The target is holo-[acyl-carrier-protein] synthase from Bacillales, the enzyme that attaches a phosphopantetheine arm to acyl carrier protein.

Target sequence: MIKGIGLDMIDLERVKQVVEKNPRFIERVLTEKEIKQFEKYEGNRKIEFLAGRFAAKEAYAKANGTGFGKHLSFTDVEILQVEDGRPHVTLPVKSGENVFVSITHTARSAAAQVIIEI

Starting binder, a nanobody: EVQLVESGGGLVQPGGSLRLSCAASGFNFKNYWMSWVRQAPGKGLEWVADIGNIRNEKYYVDSVKGRFTISRDNAKKSLYLQMNSLRAEDTAVYYCARQAGPSLDGDYIDHRGQGTLVTVSS

Predicted complex (target, then binder):
Amino acid sequence: MIKGIGLDMIDLERVKQVVEKNPRFIERVLTEKEIKQFEKYEGNRKIEFLAGRFAAKEAYAKANGTGFGKHLSFTDVEILQVEDGRPHVTLPVKSGENVFVSITHTARSAAAQVIIEI
Amino acid sequence: EVQLVESGGGLVQPGGSLRLSCAASGFNFKNYWMSWVRQAPGKGLEWVADIGNIRNEKYYVDSVKGRFTISRDNAKKSLYLQMNSLRAEDTAVYYCARQAGPSLDGDYIDHRGQGTLVTVSS
Repeated sequence: MIKGIGLDMIDLERVKQVVEKNPRFIERVLTEKEIKQFEKYEGNRKIEFLAGRFAAKEAYAKANGTGFGKHLSFTDVEILQVEDGRPHVTLPVKSGENVFVSITHTARSAAAQVIIEI
Repeated sequence: EVQLVESGGGLVQPGGSLRLSCAASGFNFKNYWMSWVRQAPGKGLEWVADIGNIRNEKYYVDSVKGRFTISRDNAKKSLYLQMNSLRAEDTAVYYCARQAGPSLDGDYIDHRGQGTLVTVSS
């Protein structure tokens, strides 16, 4: 049974501009483990990774039905790349829920979809 | 309702120390980045320090590095600023501030307290 579906798309240039103005943005969005993966990339691929994770976390908040704020922050959601290169939602862990994520990008945009199944 | 209440300000001589405290209520304190900002007489707001919520990452404006230490206690819902080696230019009203969550519209303070006055004078 699908509990919720979320979709989000963001402009890579806007993410780049925010990071340039406030480099602390990265640490406010990404978990420690995500930062370790982020640091393996260079140049524009760092922006693609960050934007993809931002979009995926926004999509998670939509699928969850809560948004971000009092009950959920960006660092409460963790999405790690596993051995086959696919992203997996590793946090939060909720009994009885399966969470699926897909992330893609173009030259200009990153997009992510999250499905929460119960 | 979000409330931030600062305390610990006062009159101190140059070279002295003060510890500011901020009691937070009405929100989940541990989920927010927190800041100290200050306003000197006749001047605008100046950012002083930030502290992160997950790894307690600490950032300071250059003029206070090595002299000030920001800290937090999530169990007590409290933010602190230890100020050492105080100088006359540190004279200001100090505000405890909550940062808005990350957004593509930039970061900004969404709440601040009433402030506590720190006067550094001989």

The target site includes the nonpolar Ile10, Val15, Val18, Phe25, Val29, Phe54 and Phe74, the charged Arg14, Arg24, Glu27, Arg28 and Glu32, and a loop from Phe68 to Ser73. Numbering is sequential along each chain, not by an antibody scheme. Every structure and binding effect here is computed, not measured. Each design makes replacements in the baseline, the best binder so far.

Binder Arg55, in CDR2, forms a salt bridge with target Glu32. Would Arg55Tyr tighten or loosen the grip?

Result: Loosen it, by prediction. No reliable pose emerges, but a neutral ring cannot keep that charge pairing.

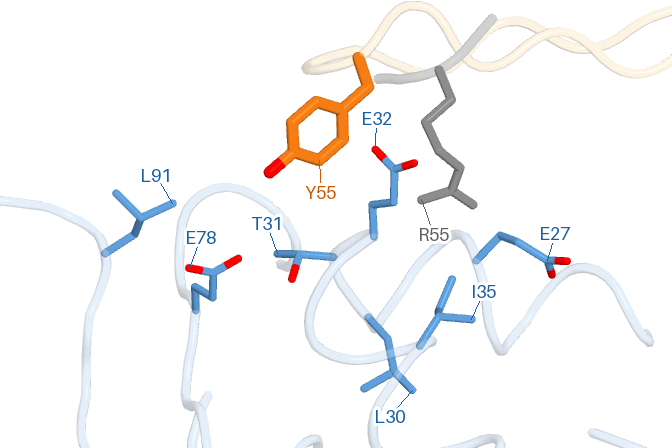
Arg55Tyr near target Glu27 and Glu32, with the old side chain gray, the new one orange and target residues blue. Each close-up shows one of several predicted models, with close polar atoms joined by dashes; a bond that most other predictions lack is treated as absent in the text.

Binder Trp33 (CDR1) rests on target Arg24, Glu27 and Arg28, Arg55 pairs with target Glu32, and Leu104 (CDR3) nestles among target Ile10, Val15, Val18, Phe25 and Phe54. Does Trp33Tyr + Arg55Lys + Leu104Lys enhance affinity?

Result: No, predicted affinity is diminished, and the placement is uncertain. Charging a nonpolar contact at 104 is a plausible cause, though not isolated.

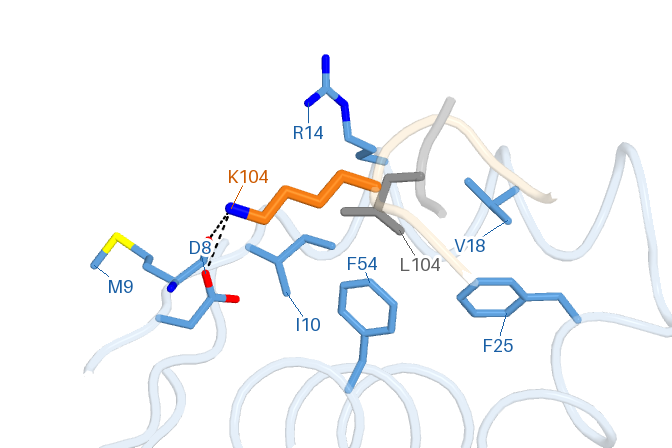
Leu104Lys near target Ile10, Phe25 and Phe54.

Binder Pro102, in CDR3, sits against target Phe25, Arg28, Val29 and Phe74. How does Pro102Glu compare with the baseline?

Result: It falls short in predicted affinity, with no dependable pose. This largely nonpolar patch probably disfavors a carboxylate.

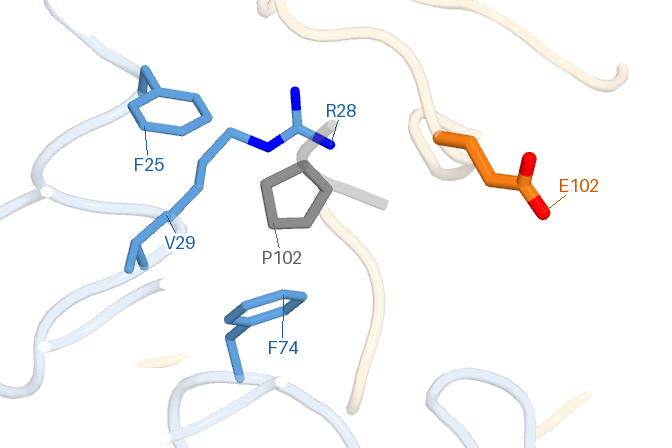
Pro102Glu laid onto the earlier pose, near target Phe25, Val29 and Phe74.

Where does Leu104Trp land, enlarging the side chain that meets target Ile10, Phe25 and Phe54?

Result: Below the baseline in modelled binding. Its contacts are unresolved, but tryptophan may be too bulky here.

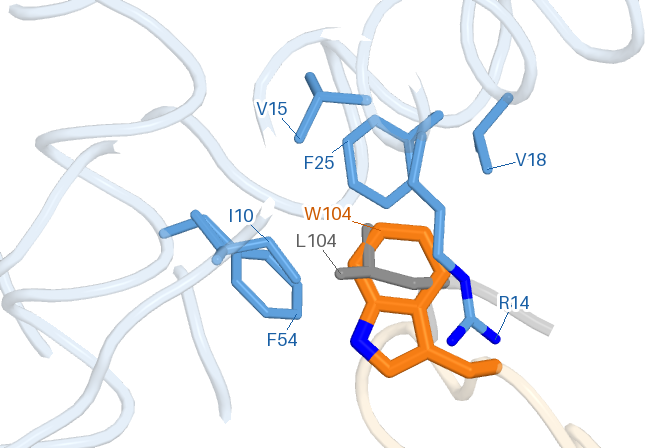
Leu104Trp near target Ile10, Phe25 and Phe54.

Binder Gly101 grazes target Arg28, while Pro102 and Leu104 share target Phe25. Would Gly101Gln + Pro102Asp + Leu104Val tighten or loosen the grip?

Result: Loosen it, the prediction says, without settling on a pose. Lost nonpolar packing is a likely cause, but the blame cannot be divided.

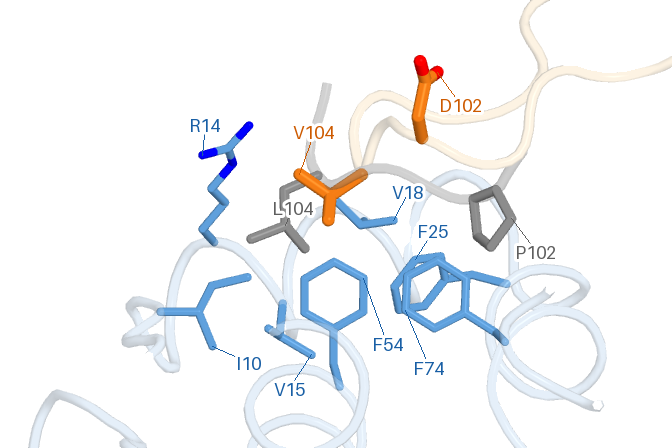
Leu104Val and Pro102Asp near target Phe25, Phe54 and Phe74.

Binder Tyr59, in CDR2, leans on target Arg24. Does Tyr59Phe enhance affinity?

Result: No, predicted affinity is comparable, and the starting design stays the baseline. The ring still meets Arg24, suggesting the hydroxyl matters little at this stage. Binder Arg55 loses its salt bridge with target Glu32.

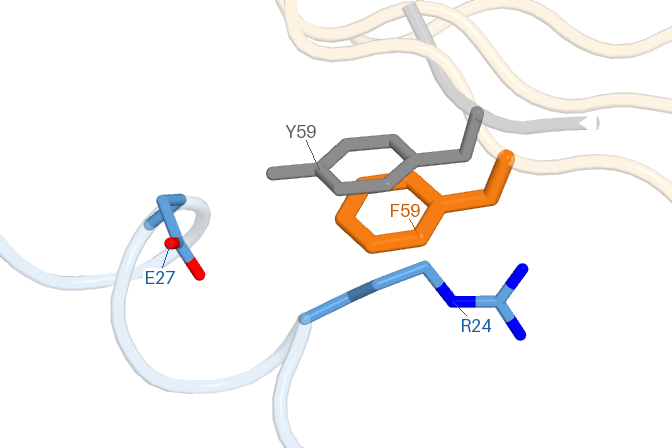
Tyr59Phe near target Arg24 and Glu27.

Binder Asn31 (CDR1) skims target Gly69, Lys70, Ser73 and Asp76, Ile54 (CDR2) rests on target Thr75, and Gly101 brushes target Arg28. How does Asn31Leu + Ile54Pro + Gly101Pro compare?

Result: It far outperforms the baseline in predicted affinity and replaces it. Leu31 lies against target His71 and Leu72, Pro101 meets target Phe68, and Pro54 only grazes target Thr75. Binder Tyr108 gains a hydrogen bond to target Arg24, while the Arg55 salt bridge goes. New packing on the target loop and stiffer binder loops may both contribute.

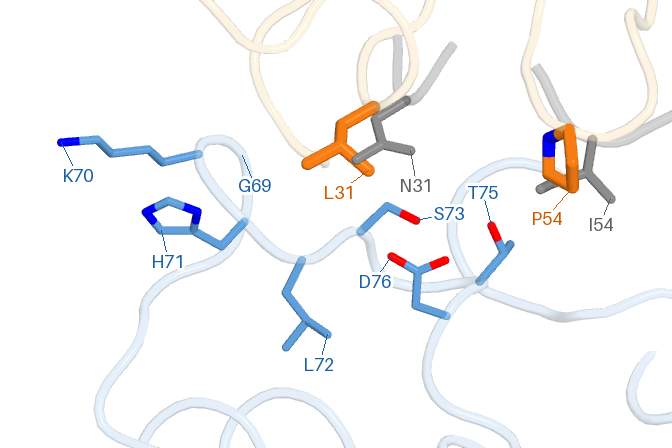
Asn31Leu and Ile54Pro near target His71, Leu72 and Thr75.

Where does Pro102Asp land, with an acid replacing the ring that contacts target Phe25, Val29 and Phe74?

Result: Far below the baseline in computed binding, with no trustworthy pose. Like glutamate, aspartate would probably shed water here for little return.

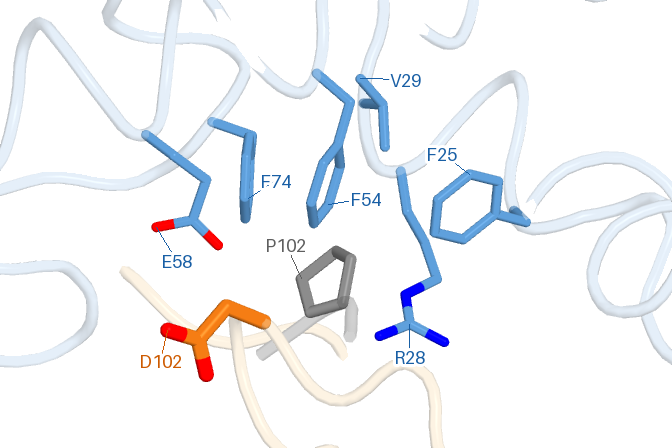
Pro102Asp near target Phe25, Val29 and Phe74.

Binder Ala100, in CDR3, hydrogen-bonds through its backbone to target Arg28. Would Ala100Asp tighten or loosen the grip?

Result: Loosen it, as modelled. The backbone bond persists and binder Asp105 gains a salt bridge with target Arg14, but Tyr108 loses its bond to target Arg24. The new acid forms no salt bridge with Arg28, so its charge may be an uncompensated cost.

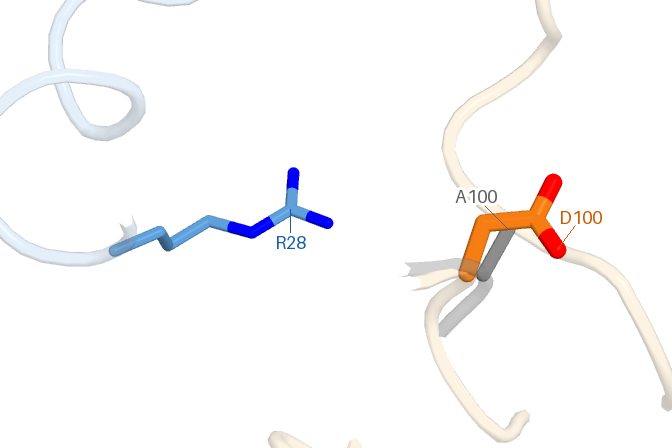
Ala100Asp near target Arg28.

Binder Arg55 touches target Glu32 and bonds to the Glu27 backbone, Ala100 bonds to target Arg28, and Ser103 (CDR3) lightly contacts target Val18, Phe25 and Phe54. Does Arg55Lys + Ala100Glu + Ser103Asp enhance affinity?

Result: No, predicted affinity is greatly diminished, and no clear pose results. Acids near the nonpolar patch may be responsible, though the lysine could contribute.

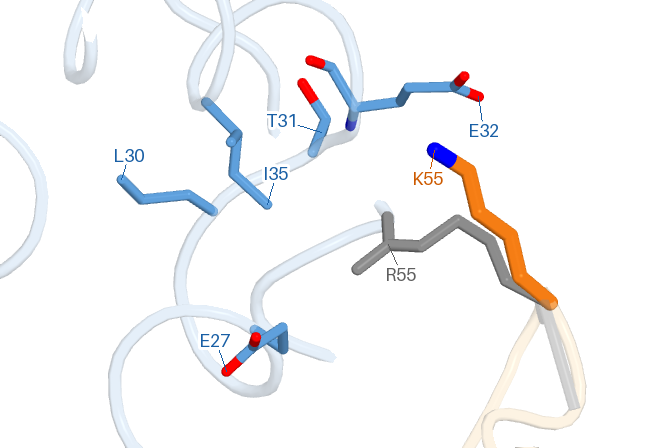
Arg55Lys laid onto the earlier pose, near target Glu27, Leu30 and Glu32.

Binder Tyr108, in CDR3, hydrogen-bonds to target Arg24. How does Tyr108Arg compare?

Result: It is predicted to outperform the baseline and is carried forward. Arg108 makes no lasting target contact, so the benefit may be indirect. Binder Tyr59 gains a hydrogen bond to target Glu27, and Asp105 a salt bridge with target Arg14. Against that, binder Glu57 approaches the like-charged Glu27, and Leu31 leaves target Leu72.

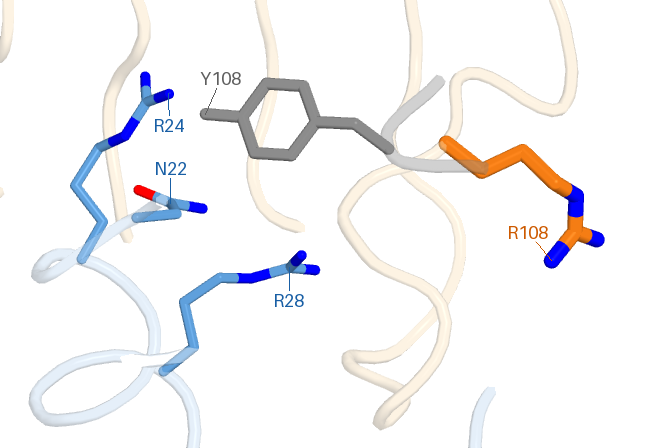
Tyr108Arg near target Asn22, Arg24 and Arg28.

Where does Glu57Pro land, removing the CDR2 acid beside target Glu27?

Result: On par in predicted binding, so it is not kept. Pro57 grazes Glu27, and binder Arg55 loses its bonds to the backbone of target Glu27 and Leu30, perhaps cancelling any relief from repulsion.

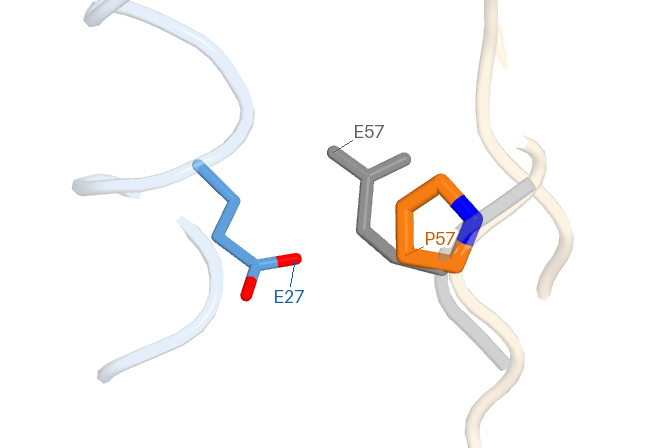
Glu57Pro near target Glu27.

Binder Asn28, in CDR1, just reaches target Lys70. Would Asn28Ile tighten or loosen the grip?

Result: Likely neither, by prediction, and the baseline stands. Isoleucine only skims target Lys70 and His71, probably burying little surface. Binder Arg55 loses its bond to target Leu30.

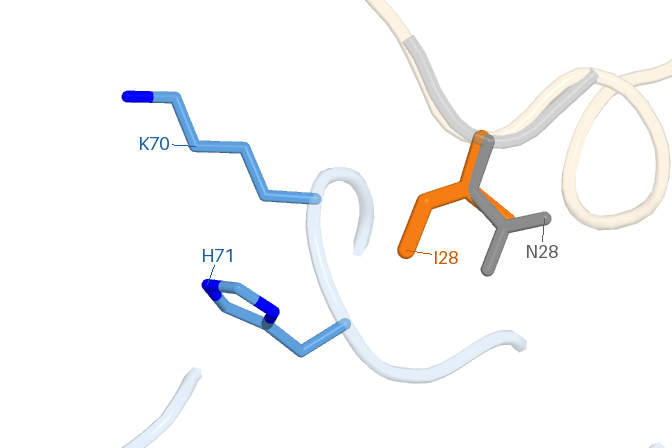
Asn28Ile near target Lys70 and His71.

Binder Pro54 makes glancing contact with target Thr75. Does the reversion Pro54Ile enhance affinity?

Result: No, computed affinity is diminished. Isoleucine touches Thr75 just as lightly, while binder framework Trp47 leaves target Arg24 and Arg55 loses its bond to target Leu30. This isolates a benefit of proline, probably in shaping CDR2.

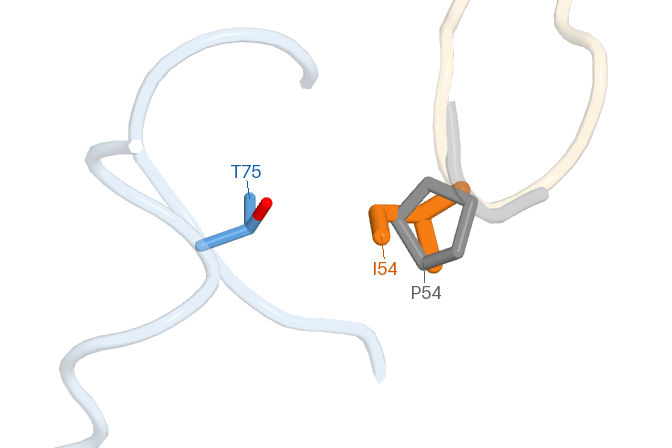
Pro54Ile near target Thr75.

Binder Tyr32 (CDR1) rests on target Gly69, Leu104 contacts target Ile10, Arg14, Val15, Phe25 and Phe54, and Asp105 pairs with target Arg14. How does Tyr32His + Leu104Trp + Asp105Trp compare?

Result: It falls far short in predicted affinity. His32 keeps the Gly69 contact, but Trp104 loses Val15 and Phe25, and Trp105 merely brushes target Arg14 and Val18. Binder Trp47 and Arg55 also lose contacts. Poor fit at 104 would agree with Leu104Trp alone, and the missing salt bridge may add to it.

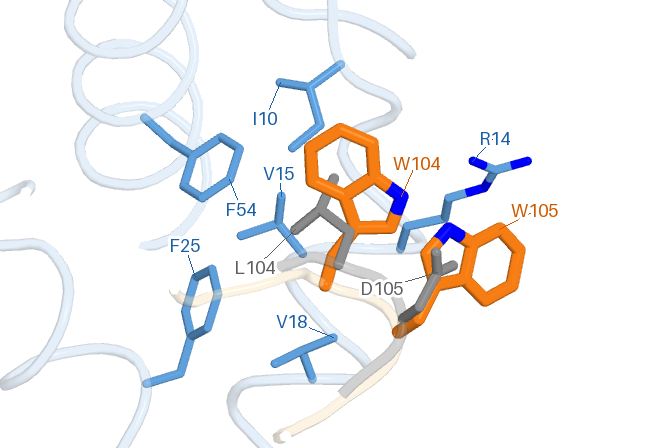
Leu104Trp and Asp105Trp near target Arg14, Val15 and Phe25.

Where does Pro102Tyr land, putting an aromatic ring where proline meets target Phe25, Arg28, Val29 and Phe74?

Result: Far below the baseline in expected binding, with no credible pose. Since both acids also lose, proline's compact shape and fixed backbone probably matter beyond its lack of charge.

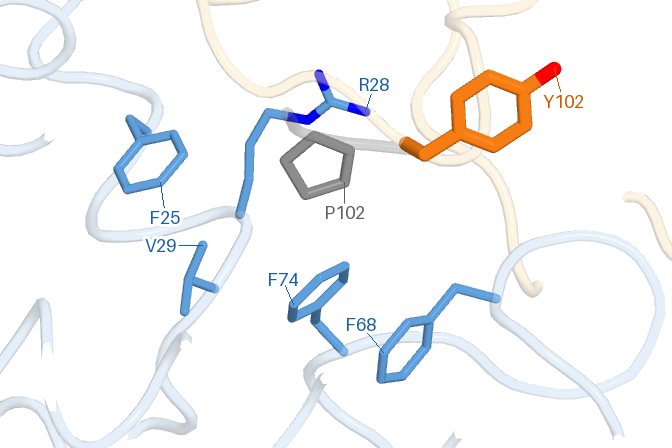
Pro102Tyr laid onto the earlier pose, near target Phe25, Phe68 and Phe74.

Binder Gln99, in CDR3, lies against target Arg28 and hydrogen-bonds to it. Would Gln99Leu tighten or loosen the grip?

Result: Tighten it, by prediction, and the replacement is kept. Leucine gives up the hydrogen bond but retains the packing, and binder Asp107 now presses against Arg28 too. Leucine may suit the arginine's hydrocarbon stem while Asp107 satisfies its charge.

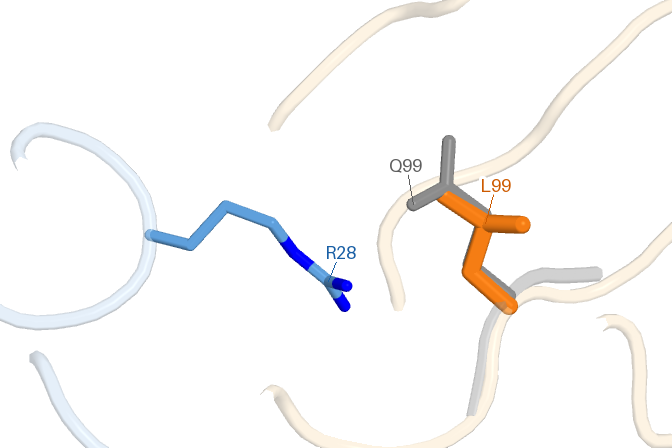
Gln99Leu near target Arg28.

The best design overall is Asn31Leu + Ile54Pro + Gln99Leu + Gly101Pro + Tyr108Arg. It is predicted to bind far better than the start, with a confidently modelled interface.

Final sequence: EVQLVESGGGLVQPGGSLRLSCAASGFNFKLYWMSWVRQAPGKGLEWVADIGNPRNEKYYVDSVKGRFTISRDNAKKSLYLQMNSLRAEDTAVYYCARLAPPSLDGDRIDHRGQGTLVTVSS

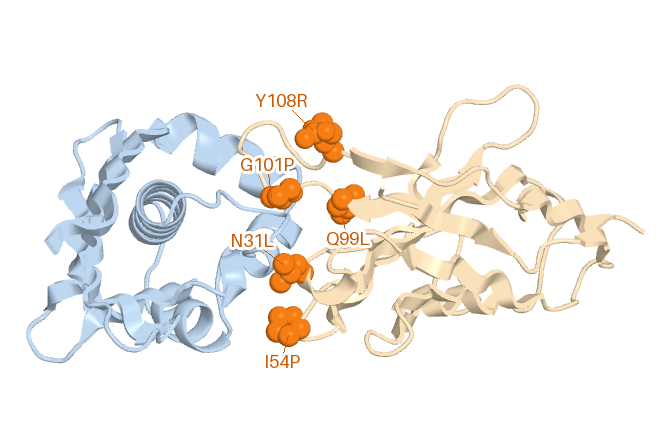
The final complex, with the target pale blue, the binder pale orange and side chains that differ from the start as orange spheres.

What does this target want from a binder?

The predictions favor compact nonpolar side chains in CDR3: Pro102 against target Phe25, Val29 and Phe74, and Leu104 against target Ile10, Val15, Phe25 and Phe54. Binder Pro101 and Leu31 extend the packing to target Phe68 and His71, though neither is tested alone.

They also favor an acid for each target arginine: binder Asp105 for Arg14, Asp50 for Arg24 and Asp107 for Arg28. Binder Trp33, Trp47, Tyr59 and Leu99 supply packing around the latter two arginines, while binder Tyr32 and Arg55 hydrogen-bond to the target backbone. Pro54 and Arg108 in the binder appear to help indirectly.

The predictions disfavor acids at binder positions 100 and 102, large aromatics at 102 and 104, and tyrosine at 55. The single replacements tried at binder positions 28, 57 and 59 make little predicted difference.